Biochemist: The target is a DUF951 domain-containing protein from Bacillota.

Target sequence: MRAYQKGTVIQMKKPHACGKKEWLILRTGPEIHLRCLGCGQEQWMRRSEFDKRLRRIREEDGRFVSAHAEERSTPLD

Starting nanobody: QWQLVESGGGLVQAGGSLRLSCTASGFTGIISFMGWYRQTAGNEREWVADITRGGFPHSADSVKGRFTISRDNAKNTVYLQMNSLKPEDTAVYYCATIERYYSSKLSWGQGTPVTVSS

In silico complex, binder last:
Amino acid sequence: MRAYQKGTVIQMKKPHACGKKEWLILRTGPEIHLRCLGCGQEQWMRRSEFDKRLRRIREEDGRFVSAHAEERSTPLD
Amino acid sequence: QWQLVESGGGLVQAGGSLRLSCTASGFTGIISFMGWYRQTAGNEREWVADITRGGFPHSADSVKGRFTISRDNAKNTVYLQMNSLKPEDTAVYYCATIERYYSSKLSWGQGTPVTVSS
């Protein structure tokens, strides 16, 4: 699993009701606190549930990369 | 003590332009998120744009092509250039940041009002 932290923009596997898949991480811990980029709705979920729903993480160069590409020594962009 | 200070708001005619700025002062760490939100009365704060530390912008569809976000990492400042303004852009604009190591939540500035008249 690629690391994520507060301030990371992530992409979920399923879009929110507003149609956006992107969320801002507000806080990490046993629960993950999120804010939808589309409508601003906040959610809290257990870390285990978040990790299952997480598809991609936005890197500092603007690329969304797979959160689950942990086994390879040279991950694809 | 560190704080966010917005400026650049005001009254402008439709089709006009404004440039907002927000400076994080007193700050000593890494700002991992910098962006702009806006809020109209009775509504939640709406994401407008954000920019990565590498300078890659991302914006809401409603403002694409009209608003440009940029940042100056040396000054801990983010800018929002707003062109082709419409009356529906009328809102209080808030700078929002997350500092990687210090803050436990999204930090907000005081807001800068923007009024676009027809």

Structural biologist: Every structure and effect on binding here is computed, reflecting a prediction model's judgment of the interface rather than a measurement.

Biochemist: What do S32L in CDR1 and Y102S in CDR3 do in the first round?

Structural biologist: Together they rank far better, giving a new incumbent. Leu32 trades serine's hydrogen bond to the target's Lys6 backbone for packing against Gln5 and Lys6. Ser102 makes a backbone hydrogen bond to that lysine, which tyrosine only grazed. Either replacement could be responsible.

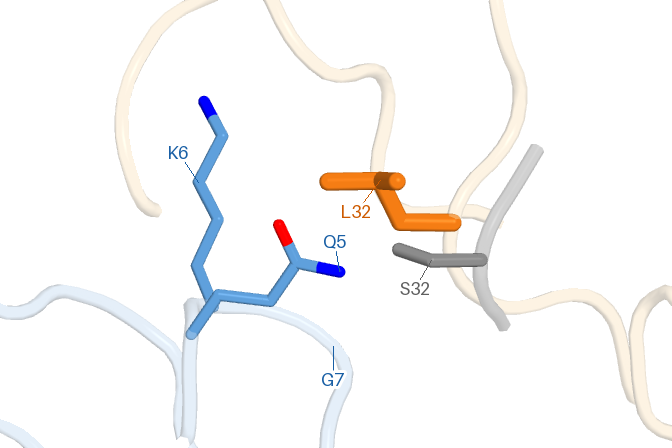
S32L beside target Gln5 and Lys6, with the old side chain gray, the new one orange and target residues blue. In every panel, a dashed line is a polar contact in that particular model; only those that persist from model to model count as bonds in the text.

Biochemist: And H58D, in CDR2?

Structural biologist: Predicted binding is far weaker. The binder's His58 packs against and hydrogen-bonds to the target's Arg58. Aspartate might seem a natural partner for arginine, but the variant cannot be placed reliably, suggesting that histidine's reach and shape matter.

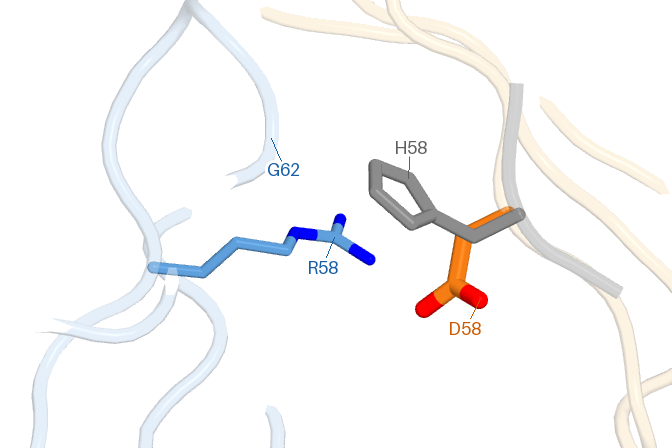
H58D laid onto the incumbent's pose, near target Arg58 and Gly62.

Biochemist: What about F56H, in the same loop?

Structural biologist: It ranks about the same, so Phe56 stays. Both rings lie against the target's Asp61 and Gly62, and histidine's added hydrogen bond to the Asp61 backbone brings no evident benefit.

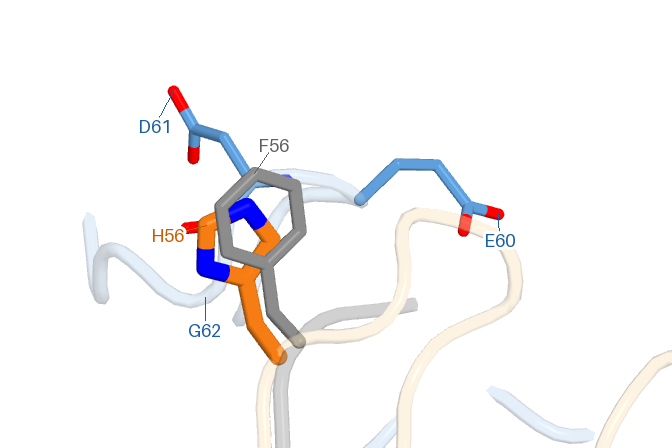
F56H beside target Asp61 and Gly62.

Biochemist: How does D50F fare, also in CDR2?

Structural biologist: Predicted affinity falls sharply. Asp50 forms a salt bridge with the target's Arg58, which a bulky, uncharged ring cannot reproduce. That may be why no dependable pose emerges.

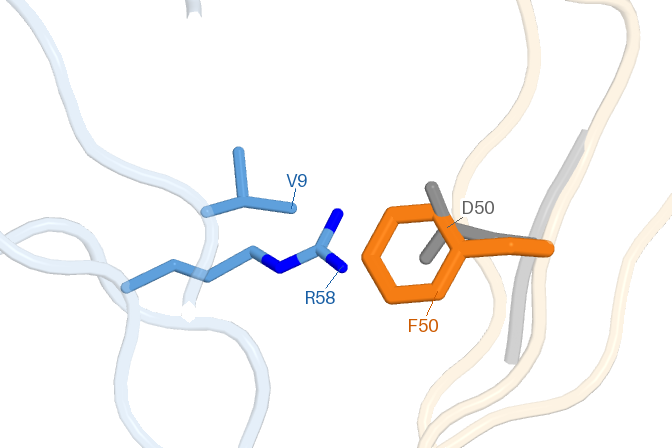
D50F overlaid on the incumbent's pose, near target Val9 and Arg58.

Biochemist: What happens with I98P, in CDR3?

Structural biologist: It is computed to be highly unfavorable. Ile98 nestles against the target's Lys6, Gly7, Leu24 and Leu26. Proline probably sacrifices that largely hydrophobic fit and constrains the backbone, though its own pose is uncertain.

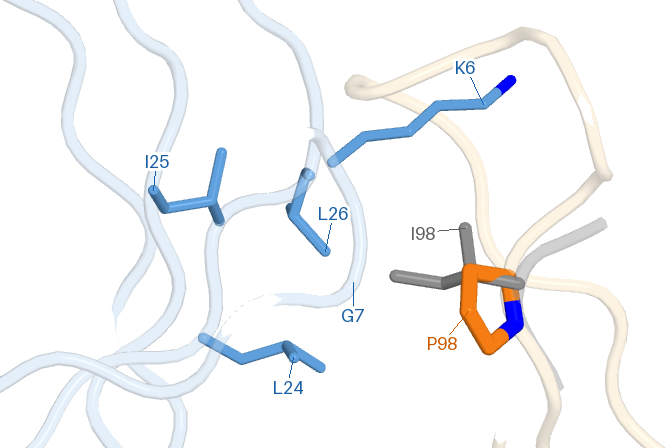
I98P on the incumbent's pose, among target Lys6, Gly7, Leu24 and Leu26.

Biochemist: And L106I, further along CDR3?

Structural biologist: That ranks far worse. Leu106 rests on the target's Leu24 and Leu26, whereas isoleucine yields no trustworthy placement. Both are hydrophobic, so this strand surface seems sensitive to where the side chain branches.

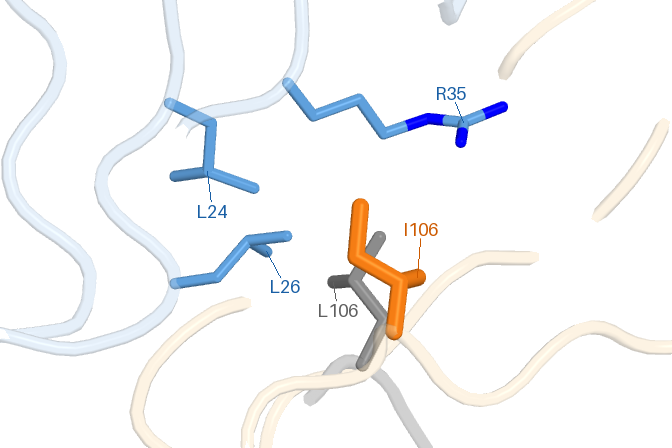
L106I near target Leu24, Leu26 and Arg35.

Biochemist: Suppose CDR3 takes R100Y and S103Y together?

Structural biologist: Predicted binding is much weaker. In the incumbent, Arg100 makes a backbone hydrogen bond to the target's Lys6, which Ser103 just brushes. Two aromatic rings may crowd the loop, but the pose is unreliable and neither can be blamed alone.

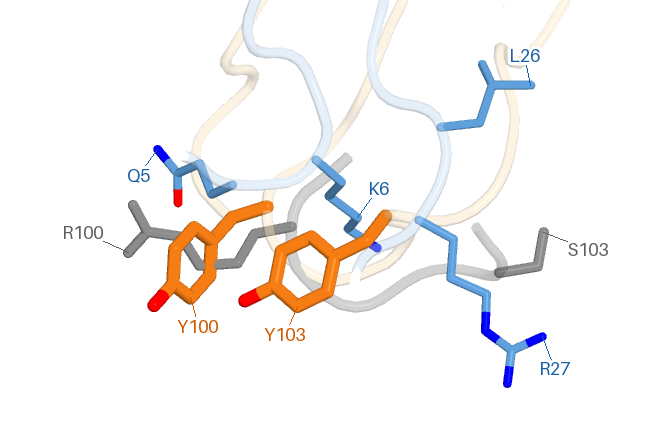
R100Y and S103Y superimposed on the incumbent's pose, near target Gln5, Lys6, Leu26 and Arg27.

Biochemist: How about F33T in CDR1 with S104E in CDR3?

Structural biologist: Predicted affinity is essentially unchanged, and the incumbent stays. Thr33 only skims the target's Gly7 and Leu24, where phenylalanine packed. Position 104 exchanges packing on target Arg27 for a backbone hydrogen bond to Lys6. The pose shifts: framework Tyr37 and Trp47 gain contacts with target Arg35, while Asp50 and Thr52 lose theirs with target Arg58 and Glu60, respectively. Gains and losses may cancel.

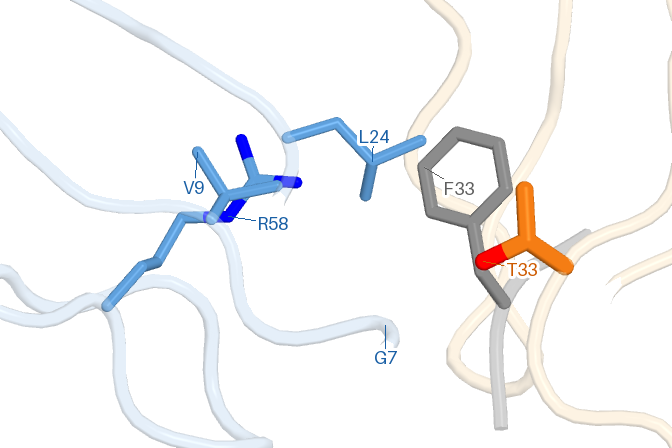
F33T beside target Gly7, Val9 and Leu24.

Biochemist: What does the charge reversal K105E do in CDR3?

Structural biologist: Predicted affinity rises, and this becomes the incumbent. Lysine hardly reached the target's Leu26. Glutamate packs against Leu26 and Arg27, forms a salt bridge with Arg27 and hydrogen-bonds to His33, apparently outweighing the like charge of nearby target Glu42. Elsewhere, framework Arg45 gains a backbone hydrogen bond to target Arg35, and Leu106 loses contact with target Leu24.

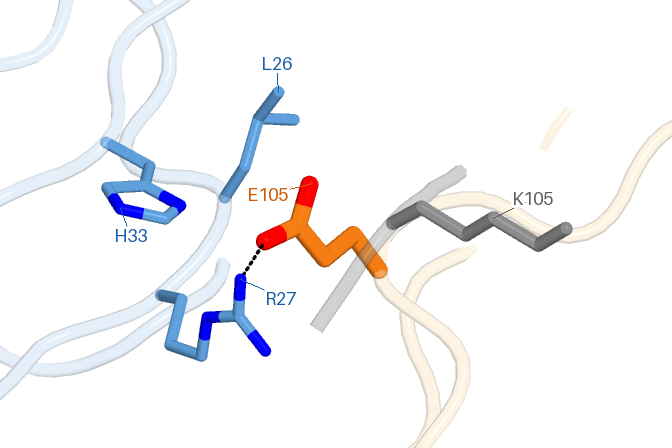
K105E beside target Leu26, Arg27 and His33.

Biochemist: And F56N with H58Y, in CDR2?

Structural biologist: The pair ranks far worse. Asn56 hydrogen-bonds to the target's Glu60 backbone but gives up packing on Gly62. Tyr58 loses histidine's hydrogen bond to target Arg58, while reaching Phe64 and bonding to the Gly62 backbone. The binder's framework Asp61 also loses its salt bridge to target Lys20. The new contacts seemingly fail to cover the losses.

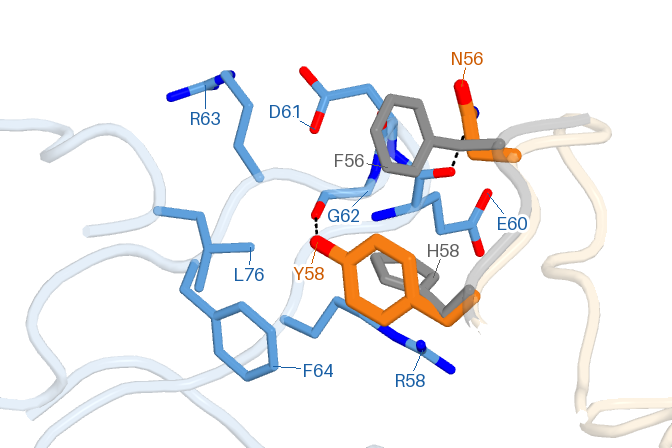
F56N and H58Y among target Arg58, Glu60, Asp61, Gly62 and Phe64.

Biochemist: What comes of L32N in CDR1 plus T52N in CDR2?

Structural biologist: They are computed to be strongly unfavorable. Both asparagines hydrogen-bond to target backbone, Asn32 at Lys6 and Asn52 at Glu59 and Glu60. However, leucine's packing on target Gln5 and Lys6 disappears, as does threonine's on Arg58 and Glu60. The binder's Arg45 and Arg100 lose backbone hydrogen bonds too. Polar contacts appear a poor substitute for packing here.

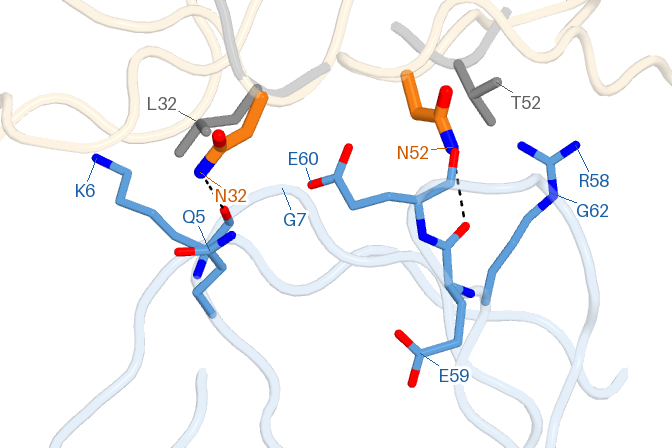
L32N and T52N near target Gln5, Lys6, Arg58, Glu59 and Glu60.

Biochemist: Where does G54D, in CDR2, land?

Structural biologist: It ranks far worse. Gly54 sits at the edge of the target's Glu60, so aspartate could bring repulsion or strain the loop. Without a credible pose, both remain guesses.

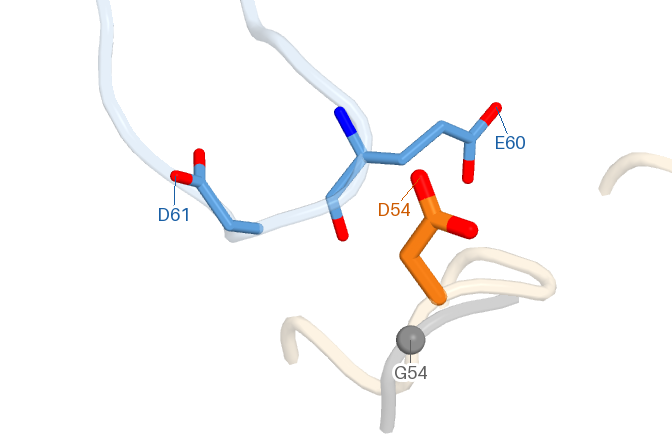
G54D laid onto the incumbent's pose, near target Glu60 and Asp61.

Biochemist: Back in CDR3, what about E105R?

Structural biologist: Predicted binding is weaker. Arginine still hydrogen-bonds to the target's His33, but puts positive charge beside Arg27 where there was a salt bridge. With lysine also ranking below glutamate, this position seems to prefer an acid.

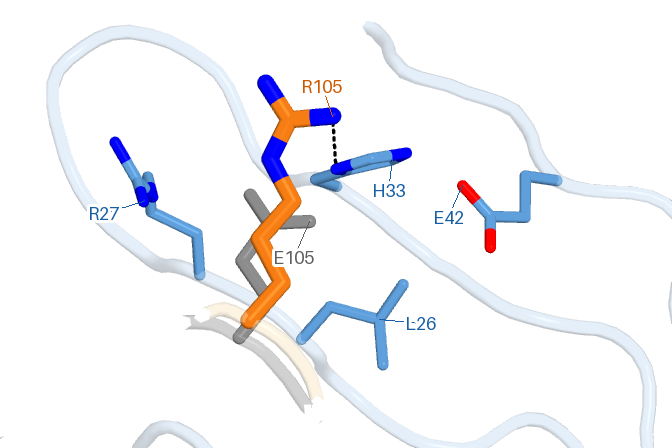
E105R near target Arg27, His33 and Glu42.

Biochemist: And F33Y, in CDR1?

Structural biologist: It is computed to be favorable and is carried forward. The ring still packs against the target's Gly7 and Leu24, though no longer Val9, and the binder's His58 gains a hydrogen bond to target Glu22. The hydroxyl has no evident partner, so the contacts explain the gain only partly.

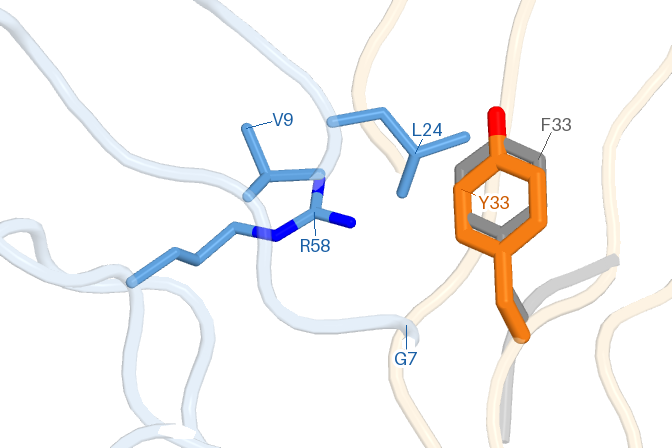
F33Y beside target Gly7, Val9, Leu24 and Arg58.

Biochemist: What if CDR1 takes L32R and CDR2 takes T52D?

Structural biologist: Predicted affinity falls steeply, with no convincing pose. Charge replaces the leucine lying against target Gln5 and Lys6, and an acid replaces the threonine bonded to the backbone of target Glu60. Repulsion from that glutamate is plausible, but this round cannot separate the two replacements.

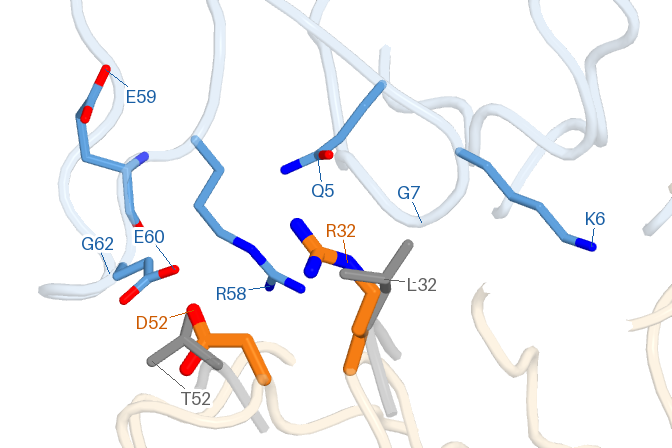
L32R and T52D overlaid on the incumbent's pose, near target Gln5, Lys6, Arg58 and Glu60.

Biochemist: How does R100L, in CDR3, compare?

Structural biologist: It ranks about level, so Arg100 stays. Leucine keeps the backbone hydrogen bond to the target's Lys6, suggesting that arginine's charge is dispensable.

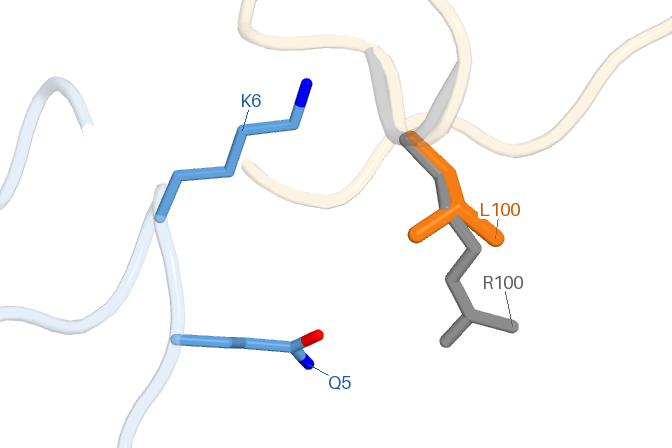
R100L beside target Gln5 and Lys6.

Biochemist: Which design ranks best overall?

Structural biologist: The one carrying S32L, F33Y, Y102S and K105E, which ranks far better than the start and has a confidently predicted interface.

Its sequence: QWQLVESGGGLVQAGGSLRLSCTASGFTGIILYMGWYRQTAGNEREWVADITRGGFPHSADSVKGRFTISRDNAKNTVYLQMNSLKPEDTAVYYCATIERYSSSELSWGQGTPVTVSS

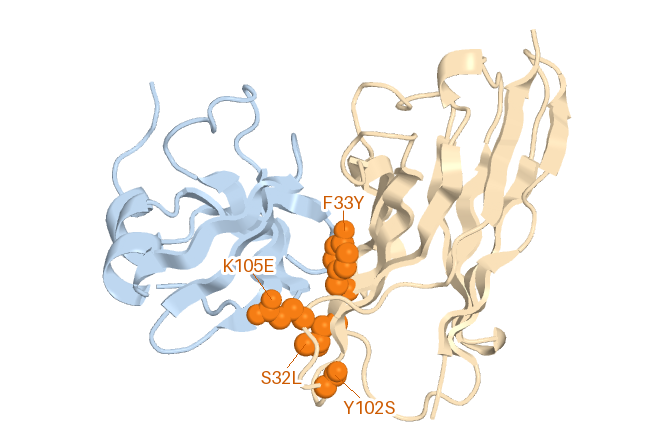
The final complex, with the target pale blue, the binder pale orange and side chains that differ from the start as orange spheres.

Biochemist: So what does this target want from a binder?

Structural biologist: The predictions favor hydrophobic cover over the target's Leu24 and Leu26, supplied by Ile98, Leu106 and a ring at 33, preferably tyrosine. Around target Lys6, they favor backbone hydrogen bonds from CDR3 and the pairing of Leu32 with Ser102. Charges should be complementary: binder Asp50 with target Arg58, Glu105 with target Arg27, and Arg53 with target Glu60. The binder's Thr52 and His58 combine packing with hydrogen bonds, while position 56 tolerates histidine and 100 tolerates leucine.

They disfavor proline at binder position 98, isoleucine at 106, phenylalanine at 50, aspartate at 54 or 58, and positive charge at 105. As pairs, they also disfavor tyrosines at 100 and 103, Asn56 with Tyr58, and either two asparagines or arginine and aspartate at 32 and 52.